# Editing a minibinder for an Hsp90 ATPase activator-like protein

The target is the Activator of Hsp90 ATPase-like protein from Actinomycetes.

Target sequence: MAPRASGTIVQIGGSRTLVYERRFAVDAQVLWAWTTESQKLGRWIGTWSGDPASGSVSFLMTAEGATDPEPVAVLVCEPPTRLTVEFAQPGGGVWHLELAIGATTEAGSILTFTHVLQPADDAGDIGPGWDYYLDRLYAATAGVEPEPWEAYYPALASAYREASLD

Starting binder, the first template: SRLKRLARAYVAGGPMKSYRIKRRAKQDLSDEEYERFIAFLLVAAREQKPELLDEYIDHKLSPLTEEQKERVLAAFRAA

Backbone model:
């Protein structure tokens, strides 16, 4: 599947927010497992350990070659439909991420994924990254090979920078 | 070439690594240094011509002083 800029940017509560809507052939419960079970998640982005009910898990971004786990806040975990997490960023700020999973009438599922942008964020630096990771999720569920990161960035950045303009 | 290998490893690592490196560099570098760093980062990430890699990187970093190159290295380490 050729990389494309699939996200949109909307204003929600005074913040620019990246929004992705992606369809999957697997049902909602299966897709939830691919987004929350460490072994499945590790096939497209990274692994985790710990107890989400504590409000934080230890996450290792194996897709990017990370060797040191980092804490990730778990703000909402409502199986099988809603997960909200935050990654702290060096130098301050967070990546606030939400996913929501719904069933379709064709025994498939729809993922809605959002990333709340901070005022100083360049949407061209973030948007292609989620096209890349969501394509990797799709590839994992479908048993196909994803495209490499170099096919997404910087090629897709201008679409997100243009979409970010008022 | 050590700088080149570090840059390629950090950028090729993926979206979050790329974001963190760029964010740190923007905080630590002047606008001119940042633009050269971003150009270098993109060449290092997308270079598919290994015989020309040193030329591309040296061309993009040649205007930087040794102190500026060390600040670029520090930005990679902080990511």
């Amino acid at each position: 599947m050729a990389p494309r800029a699939s996200g949109t940017i909307v204003q929600i509560g005074g913040s620019r927010t990246l929004v992705y809507e992606r369809r999957f052939a697997v049902d909602a419960q299966v897709l939830w497992a691919w987004t929350t079970e460490s072994q499945k998640l590790g096939r497209w982005i990274g692994t985790w350990s710990g107890d989400p009910a504590s409000g934080s898990v230890s996450f290792l971004m194996t897709a990017e070659g990370a060797t040191d786990p980092e804490p990730v806040a778990v703000l909402v975990c409502e199986p099988p439909t809603r997960l909200t997490v935050e990654f702290a960023q060096p130098g301050g700020g967070v990546w606030h991420l939400e996913l929501a999973i719904g069933a379709t009438t064709e025994a498939g599922s729809i993922l809605t994924f959002t990333h709340v942008l901070q005022p100083a964020d360049d949407a061209g630096d973030i948007g292609p990254g989620w096209d890349y990771y969501l394509d990797r999720l799709y590839a994992a569920t479908a048993g196909v090979e994803p495209e490499p990161w170099e096919a997404y960035y910087p090629a897709l950045a201008s679409a997100y920078r243009e979409a970010s303009l008022d | 070439s050590r700088l080149k290998r570090l840059a390629r490893a950090y950028v090729a690592g993926g979206p979050m690594k790329s974001y963190r490196i760029k964010r740190r560099a923007k905080q630590d570098l002047s606008d001119e240094e940042y633009e050269r760093f971003i150009a270098f980062l993109l060449v290092a990430a997308r270079e598919q011509k290994p015989e020309l890699l040193d030329e591309y990187i040296d061309h993009k970093l040649s205007p930087l002083t040794e102190e500026q190159k060390e600040r670029v290295l520090a930005a990679f380490r902080a990511a």

All structures and outcomes described here come from computer prediction, and none has been measured in a laboratory.

## 1. P15W

Binder P15, in helix 2, rests against target G129, Y132, Y133 and W149. What happens when it becomes a much larger tryptophan?

The edit is predicted to be tolerated, without a clear gain, so the template keeps proline. W15 leaves target Y132, reaches W95, I126 and W130, and hydrogen-bonds to target E64 and the D125 backbone. Binder M16, however, loses contact with target F87, so gains and losses may cancel.

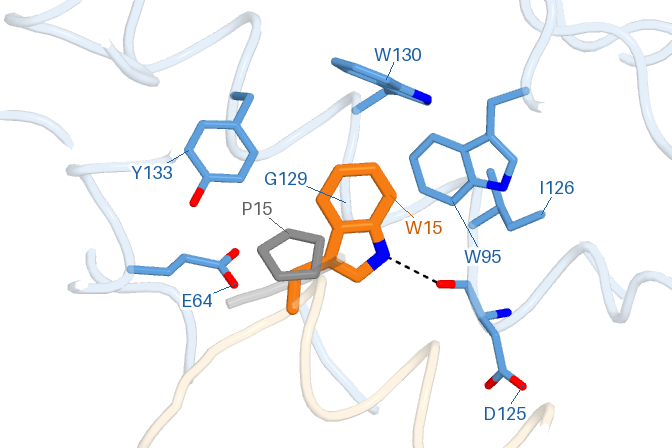
P15W, with the old side chain in gray, the new one in orange and target residues, including W95, I126, W130 and Y133, in blue. Each close-up shows one of several predicted models, with close polar atoms joined by dashes; the text follows the consensus of the predictions, so the two can differ.

## 2. L42Q

In helix 3, binder L42 lies against target Y153 and P154. How does polar glutamine fare in its place?

The modelled interaction stays about the same, and L42 remains. Q42 only grazes target Y153. Binder R23 gives up its hydrogen bond to target G92, while binder R23 and R24 both meet target P90. The leucine's nonpolar contacts appear dispensable in this template.

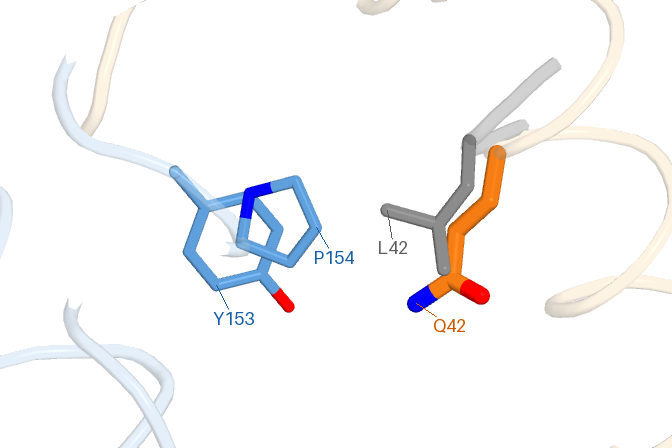
L42Q beside target Y153 and P154.

## 3. Y10F/R23K

Binder Y10, in helix 1, has no lasting contact with the target, while R23, in helix 2, hydrogen-bonds to the backbone of target G92. What do conservative swaps to phenylalanine and lysine do?

The modelled interaction gets much stronger, and this variant becomes the template. F10 now touches target Y153, and K23 lies along target Q89 while keeping the G92 bond. Binder K22 also reaches target Y153, and binder K26 forms a salt bridge with target D125. Losing the hydroxyl may help the ring settle, and lysine may fit the target loop better, but neither edit is tested alone.

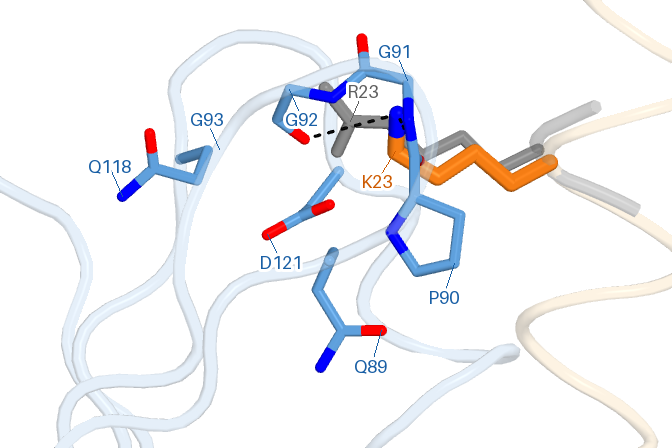
R23K among target Q89, P90, G91, G92 and D121.

## 4. K17L

Binder K17, in helix 2, hydrogen-bonds to target E64 through its own backbone and also bonds to the backbone of E64. How does leucine compare?

This edit is predicted to be damaging and is dropped. L17 keeps the bond made by its backbone but loses the other, plausibly because its side chain has no hydrogen-bond donor. Binder A12 also parts from target E150.

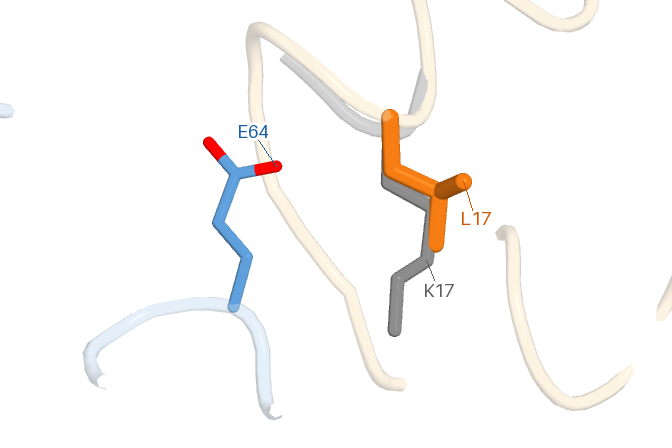
K17L next to target E64.

## 5. R24L

Binder R24, also in helix 2, makes no consistent contact with the target. What follows from replacing it with leucine?

The modelled interaction gets weaker, so arginine stays. L24 just brushes target G91, while binder A12 and K22 lose their packing against target E150 and Y153, respectively. A hydrophobic side chain may be poorly suited to this edge of the interface, where it finds little to cover.

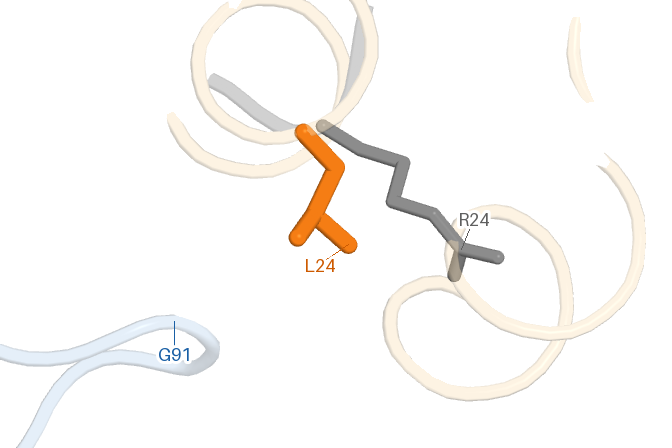
R24L near target G91.

## 6. I21V

Binder I21 sits in helix 2 without steadily touching the target. Does shortening it by one carbon, to valine, matter?

The edit is predicted to be severely damaging and is not kept. The binder can no longer be placed reliably on the target. Interface contacts do not explain this, although I21 might support helix 2 by packing within the binder.

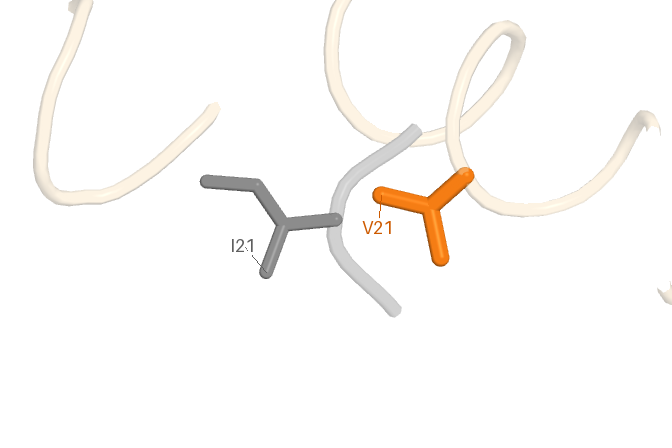
I21V, with no target residue near enough to be drawn.

## 7. I21V/K60E

Neither I21 nor K60, in binder helix 4, has a lasting target contact in the template. What if the valine comes with a charge reversal at position 60?

The modelled interaction is weaker than the template's, and both edits are left behind. Neither new residue engages the target, and binder A12 loses target E150. The setback is milder than with I21V alone, so K60E may partly compensate, though the contacts do not show how.

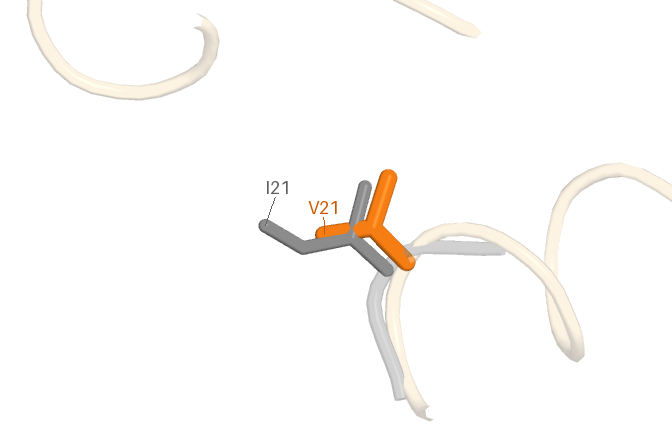
The I21V edit of I21V/K60E, with no target residue within drawing range.

## 8. P15F

Binder P15 sits against the target patch of G129, Y132, Y133 and W149. How does phenylalanine do among these aromatic neighbours?

It is predicted to be damaging, and proline is retained. Like tryptophan earlier, F15 trades target Y132 for W95, I126 and W130, but it lacks tryptophan's hydrogen bond to the target D125 backbone. That could account for the different outcomes, although the templates also differ. Reaching more residues need not mean a better fit.

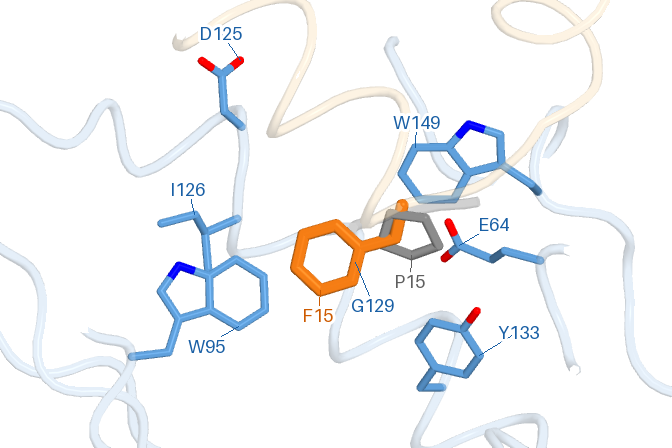
P15F with target W95, I126, G129, Y133 and W149.

## 9. F40E

Binder F40, in helix 3, has no regular contact with the target. What comes of exchanging its ring for a negatively charged glutamate?

The edit is predicted to be highly advantageous and joins Y10F/R23K in the template. E40 makes no steady target contact either, but the binder shifts position. The backbone of binder G13 now hydrogen-bonds to target W149, and binder P15 and Y19 gain packing against target E64 and D121, respectively. Some contacts disappear, including binder A12 with target E150 and the bond from binder K17 to the target E64 backbone.

In this arrangement, binder helix 4 lies along the target from E150 to R161. The benefit seems indirect, perhaps arising from a change in how the binder's helices sit together.

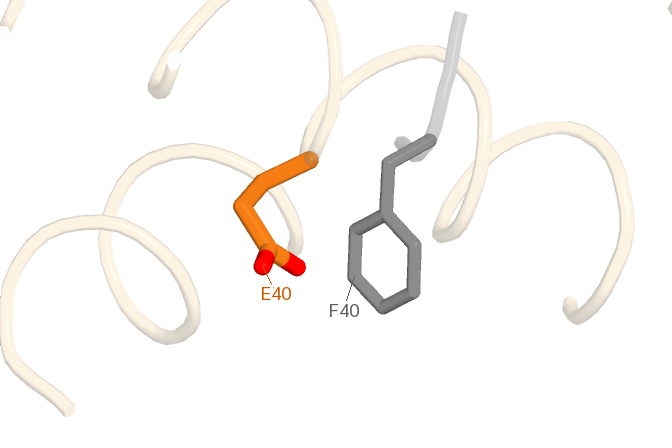
F40E, with no target residue close enough to show.

## 10. K17L/H59W

Binder K17 now bonds to target E64 only through its own backbone. Binder H59, in helix 4, nestles among target G124, Y153, P154, A157 and R161 and hydrogen-bonds to D125 and R161. What do leucine and tryptophan do at these positions?

Together they weaken the modelled interaction, and the template stands. L17 keeps its backbone bond, but W59 holds none of the histidine's contacts, and binder D58 loses its salt bridge to target R161. Tryptophan may be too bulky for this partly polar site. K17L was unfavorable on the previous template, however, and may share the blame.

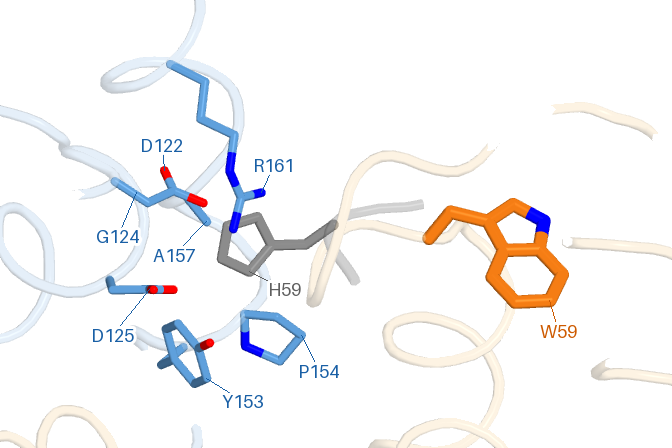
H59W with target G124, D125, Y153, P154, A157 and R161.

## 11. Y19K

Binder Y19, in helix 2, presses against target Q89, W95, D121 and I126 and hydrogen-bonds to D121. What is the effect of lysine here?

The modelled interaction gets far weaker, and tyrosine stays. No dependable arrangement of the complex emerges. Lysine could in principle pair with an aspartate, but it probably cannot replace a broad ring against target W95 and I126.

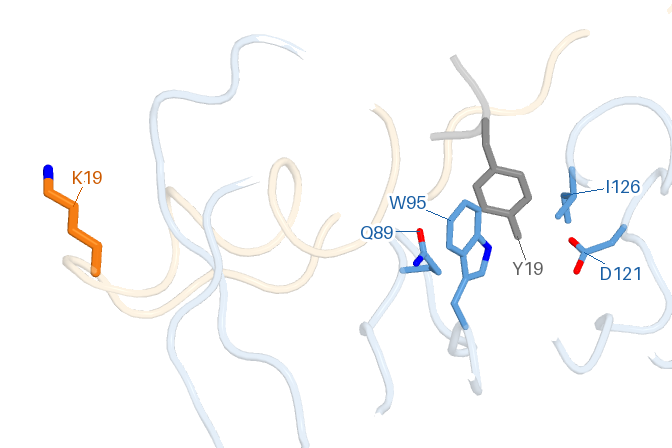
Y19K overlaid on the template's pose, with target Q89, W95, D121 and I126.

## 12. K23P/K60R

Binder K23 touches target Q89 and hydrogen-bonds to the backbones of P90 and G92, while binder K60 now forms a salt bridge with target D125. How does a variant with proline and arginine fare?

The pair is predicted to be very damaging and is discarded. The binder's position on the target becomes uncertain. Proline is the likelier cause, since it removes the lysine's amine and can disrupt helix 2, whereas arginine preserves the charge. Neither edit is tested separately.

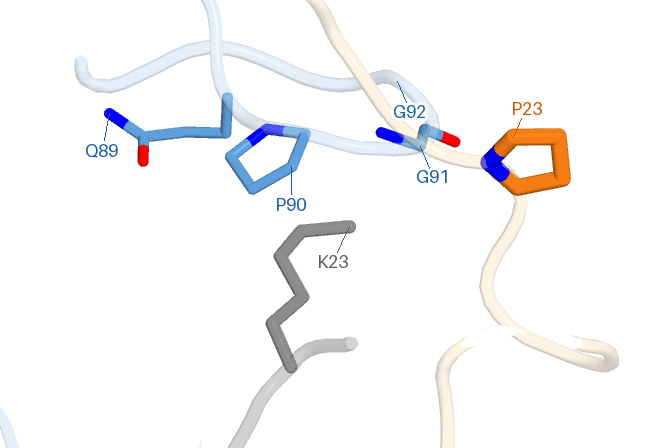
K23P superimposed on the template's pose, beside target Q89, P90, G91 and G92.

## 13. R24N

In the present template, binder R24 leans on target P90. Does a shorter, uncharged asparagine make a difference?

The modelled interaction hardly changes, and the template keeps R24. N24 still touches target P90, suggesting that this contact needs neither length nor charge. Given the earlier leucine result, polarity may matter more, though that variant came from a different template.

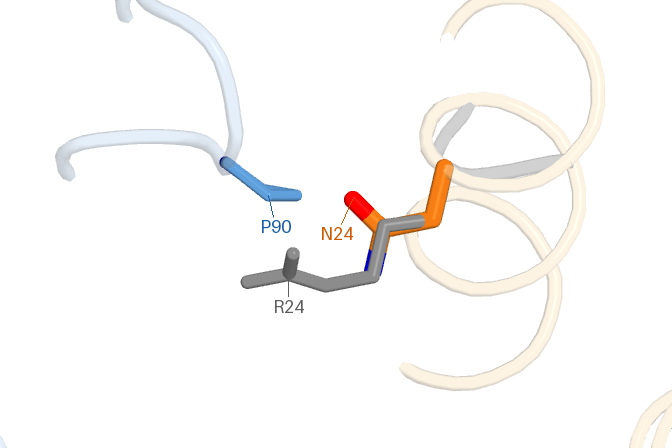
R24N against target P90.

## 14. E55L

Binder E55, in helix 4, contacts target P154 and A155. What happens when leucine faces these nonpolar residues?

Leucine is predicted to be tolerated but is not adopted. It touches the same target residues, apparently adding little to what the carbon portion of glutamate already supplies.

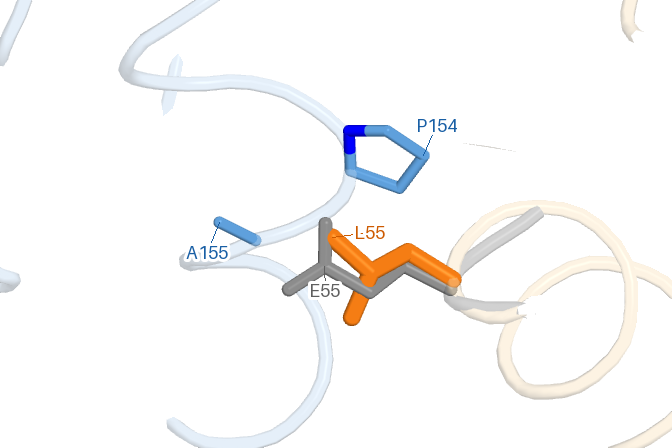
E55L alongside target P154 and A155.

## 15. K22R/E55A

Binder K22, in helix 2, forms a salt bridge with target D125, and binder E55 rests on target P154 and A155. What results from arginine at the first position and alanine at the second?

The predicted strength is much the same, so neither edit is carried forward. R22 preserves the salt bridge, A55 touches only target P154, and binder Q27 picks up target G91. Either positive side chain seems workable at 22, and position 55 again looks permissive.

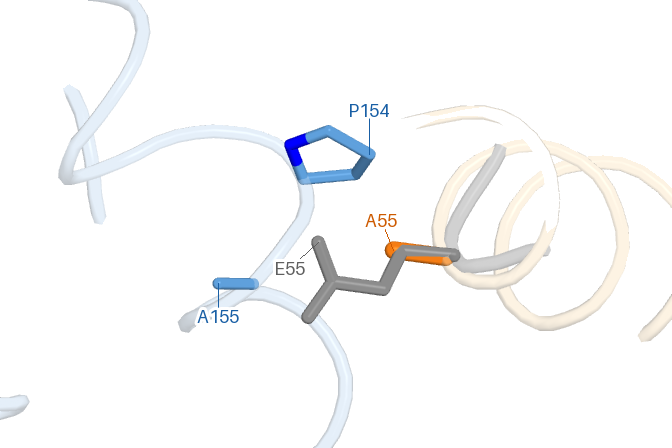
The E55A edit with target P154 and A155.

## 16. K60G

Binder K60 pairs its positive charge with target D125. What if glycine removes the side chain altogether?

The edit is predicted to be tolerated, with no clear advantage, and K60 stays. The salt bridge disappears and binder H59 loses target P154, but binder K22 packs against target D125 and binder K26 hydrogen-bonds to the target A120 backbone. These adjustments may cover the loss.

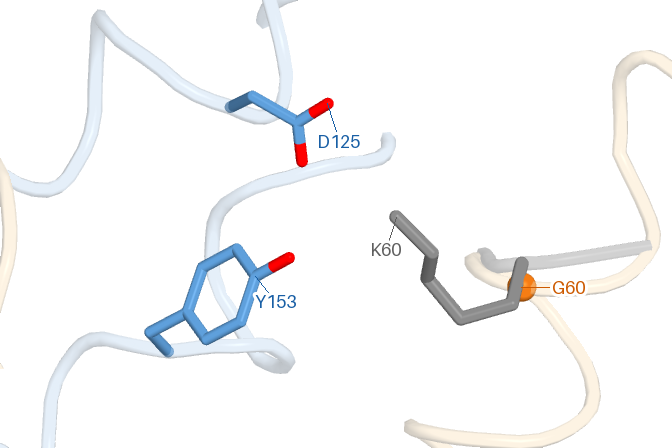
K60G near target D125 and Y153.

## The best design and what the target favors

The best design carries Y10F/R23K/F40E, and its modelled interaction is much stronger than that of the starting binder.

Final sequence: SRLKRLARAFVAGGPMKSYRIKKRAKQDLSDEEYERFIAELLVAAREQKPELLDEYIDHKLSPLTEEQKERVLAAFRAA

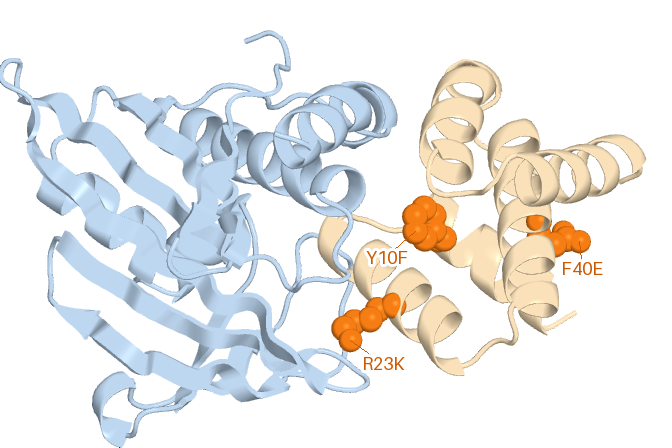
The final complex, with the target in pale blue, the binder in pale orange and the side chains changed by Y10F/R23K/F40E as orange spheres.

The predictions favor an interface centred on binder helix 2. Compact P15 meets target Y132, Y133 and W149, and larger rings bring no gain. Hydrophobic M16 lies against target M61, F87 and W95, while Y19 supplies a ring for target W95 and I126 and a hydrogen bond for D121. Around them, positive side chains suit the target's acids and backbone carbonyls: binder R20 pairs with target E70, K22 with target D125, and K23 with the target loop at P90 and G92. The roles of M16 and R20 rest on contacts alone, as neither is edited.

A neighbouring target patch, running from Y153 to R161, receives binder F10 and helix 4. Here the predictions favor phenylalanine at 10, tested only with K23, and appear to suit a modest, hydrogen-bonding ring such as H59. Binder position 55 accepts leucine or alanine, and the K60 salt bridge appears optional.

The predictions argue against lysine at binder position 19, phenylalanine at 15 and leucine at 17 or 24, and probably against proline at 23 and tryptophan at 59. They also strongly favor isoleucine over valine at 21 and glutamate over phenylalanine at 40, so positions that make no steady contact with the target deserve attention too.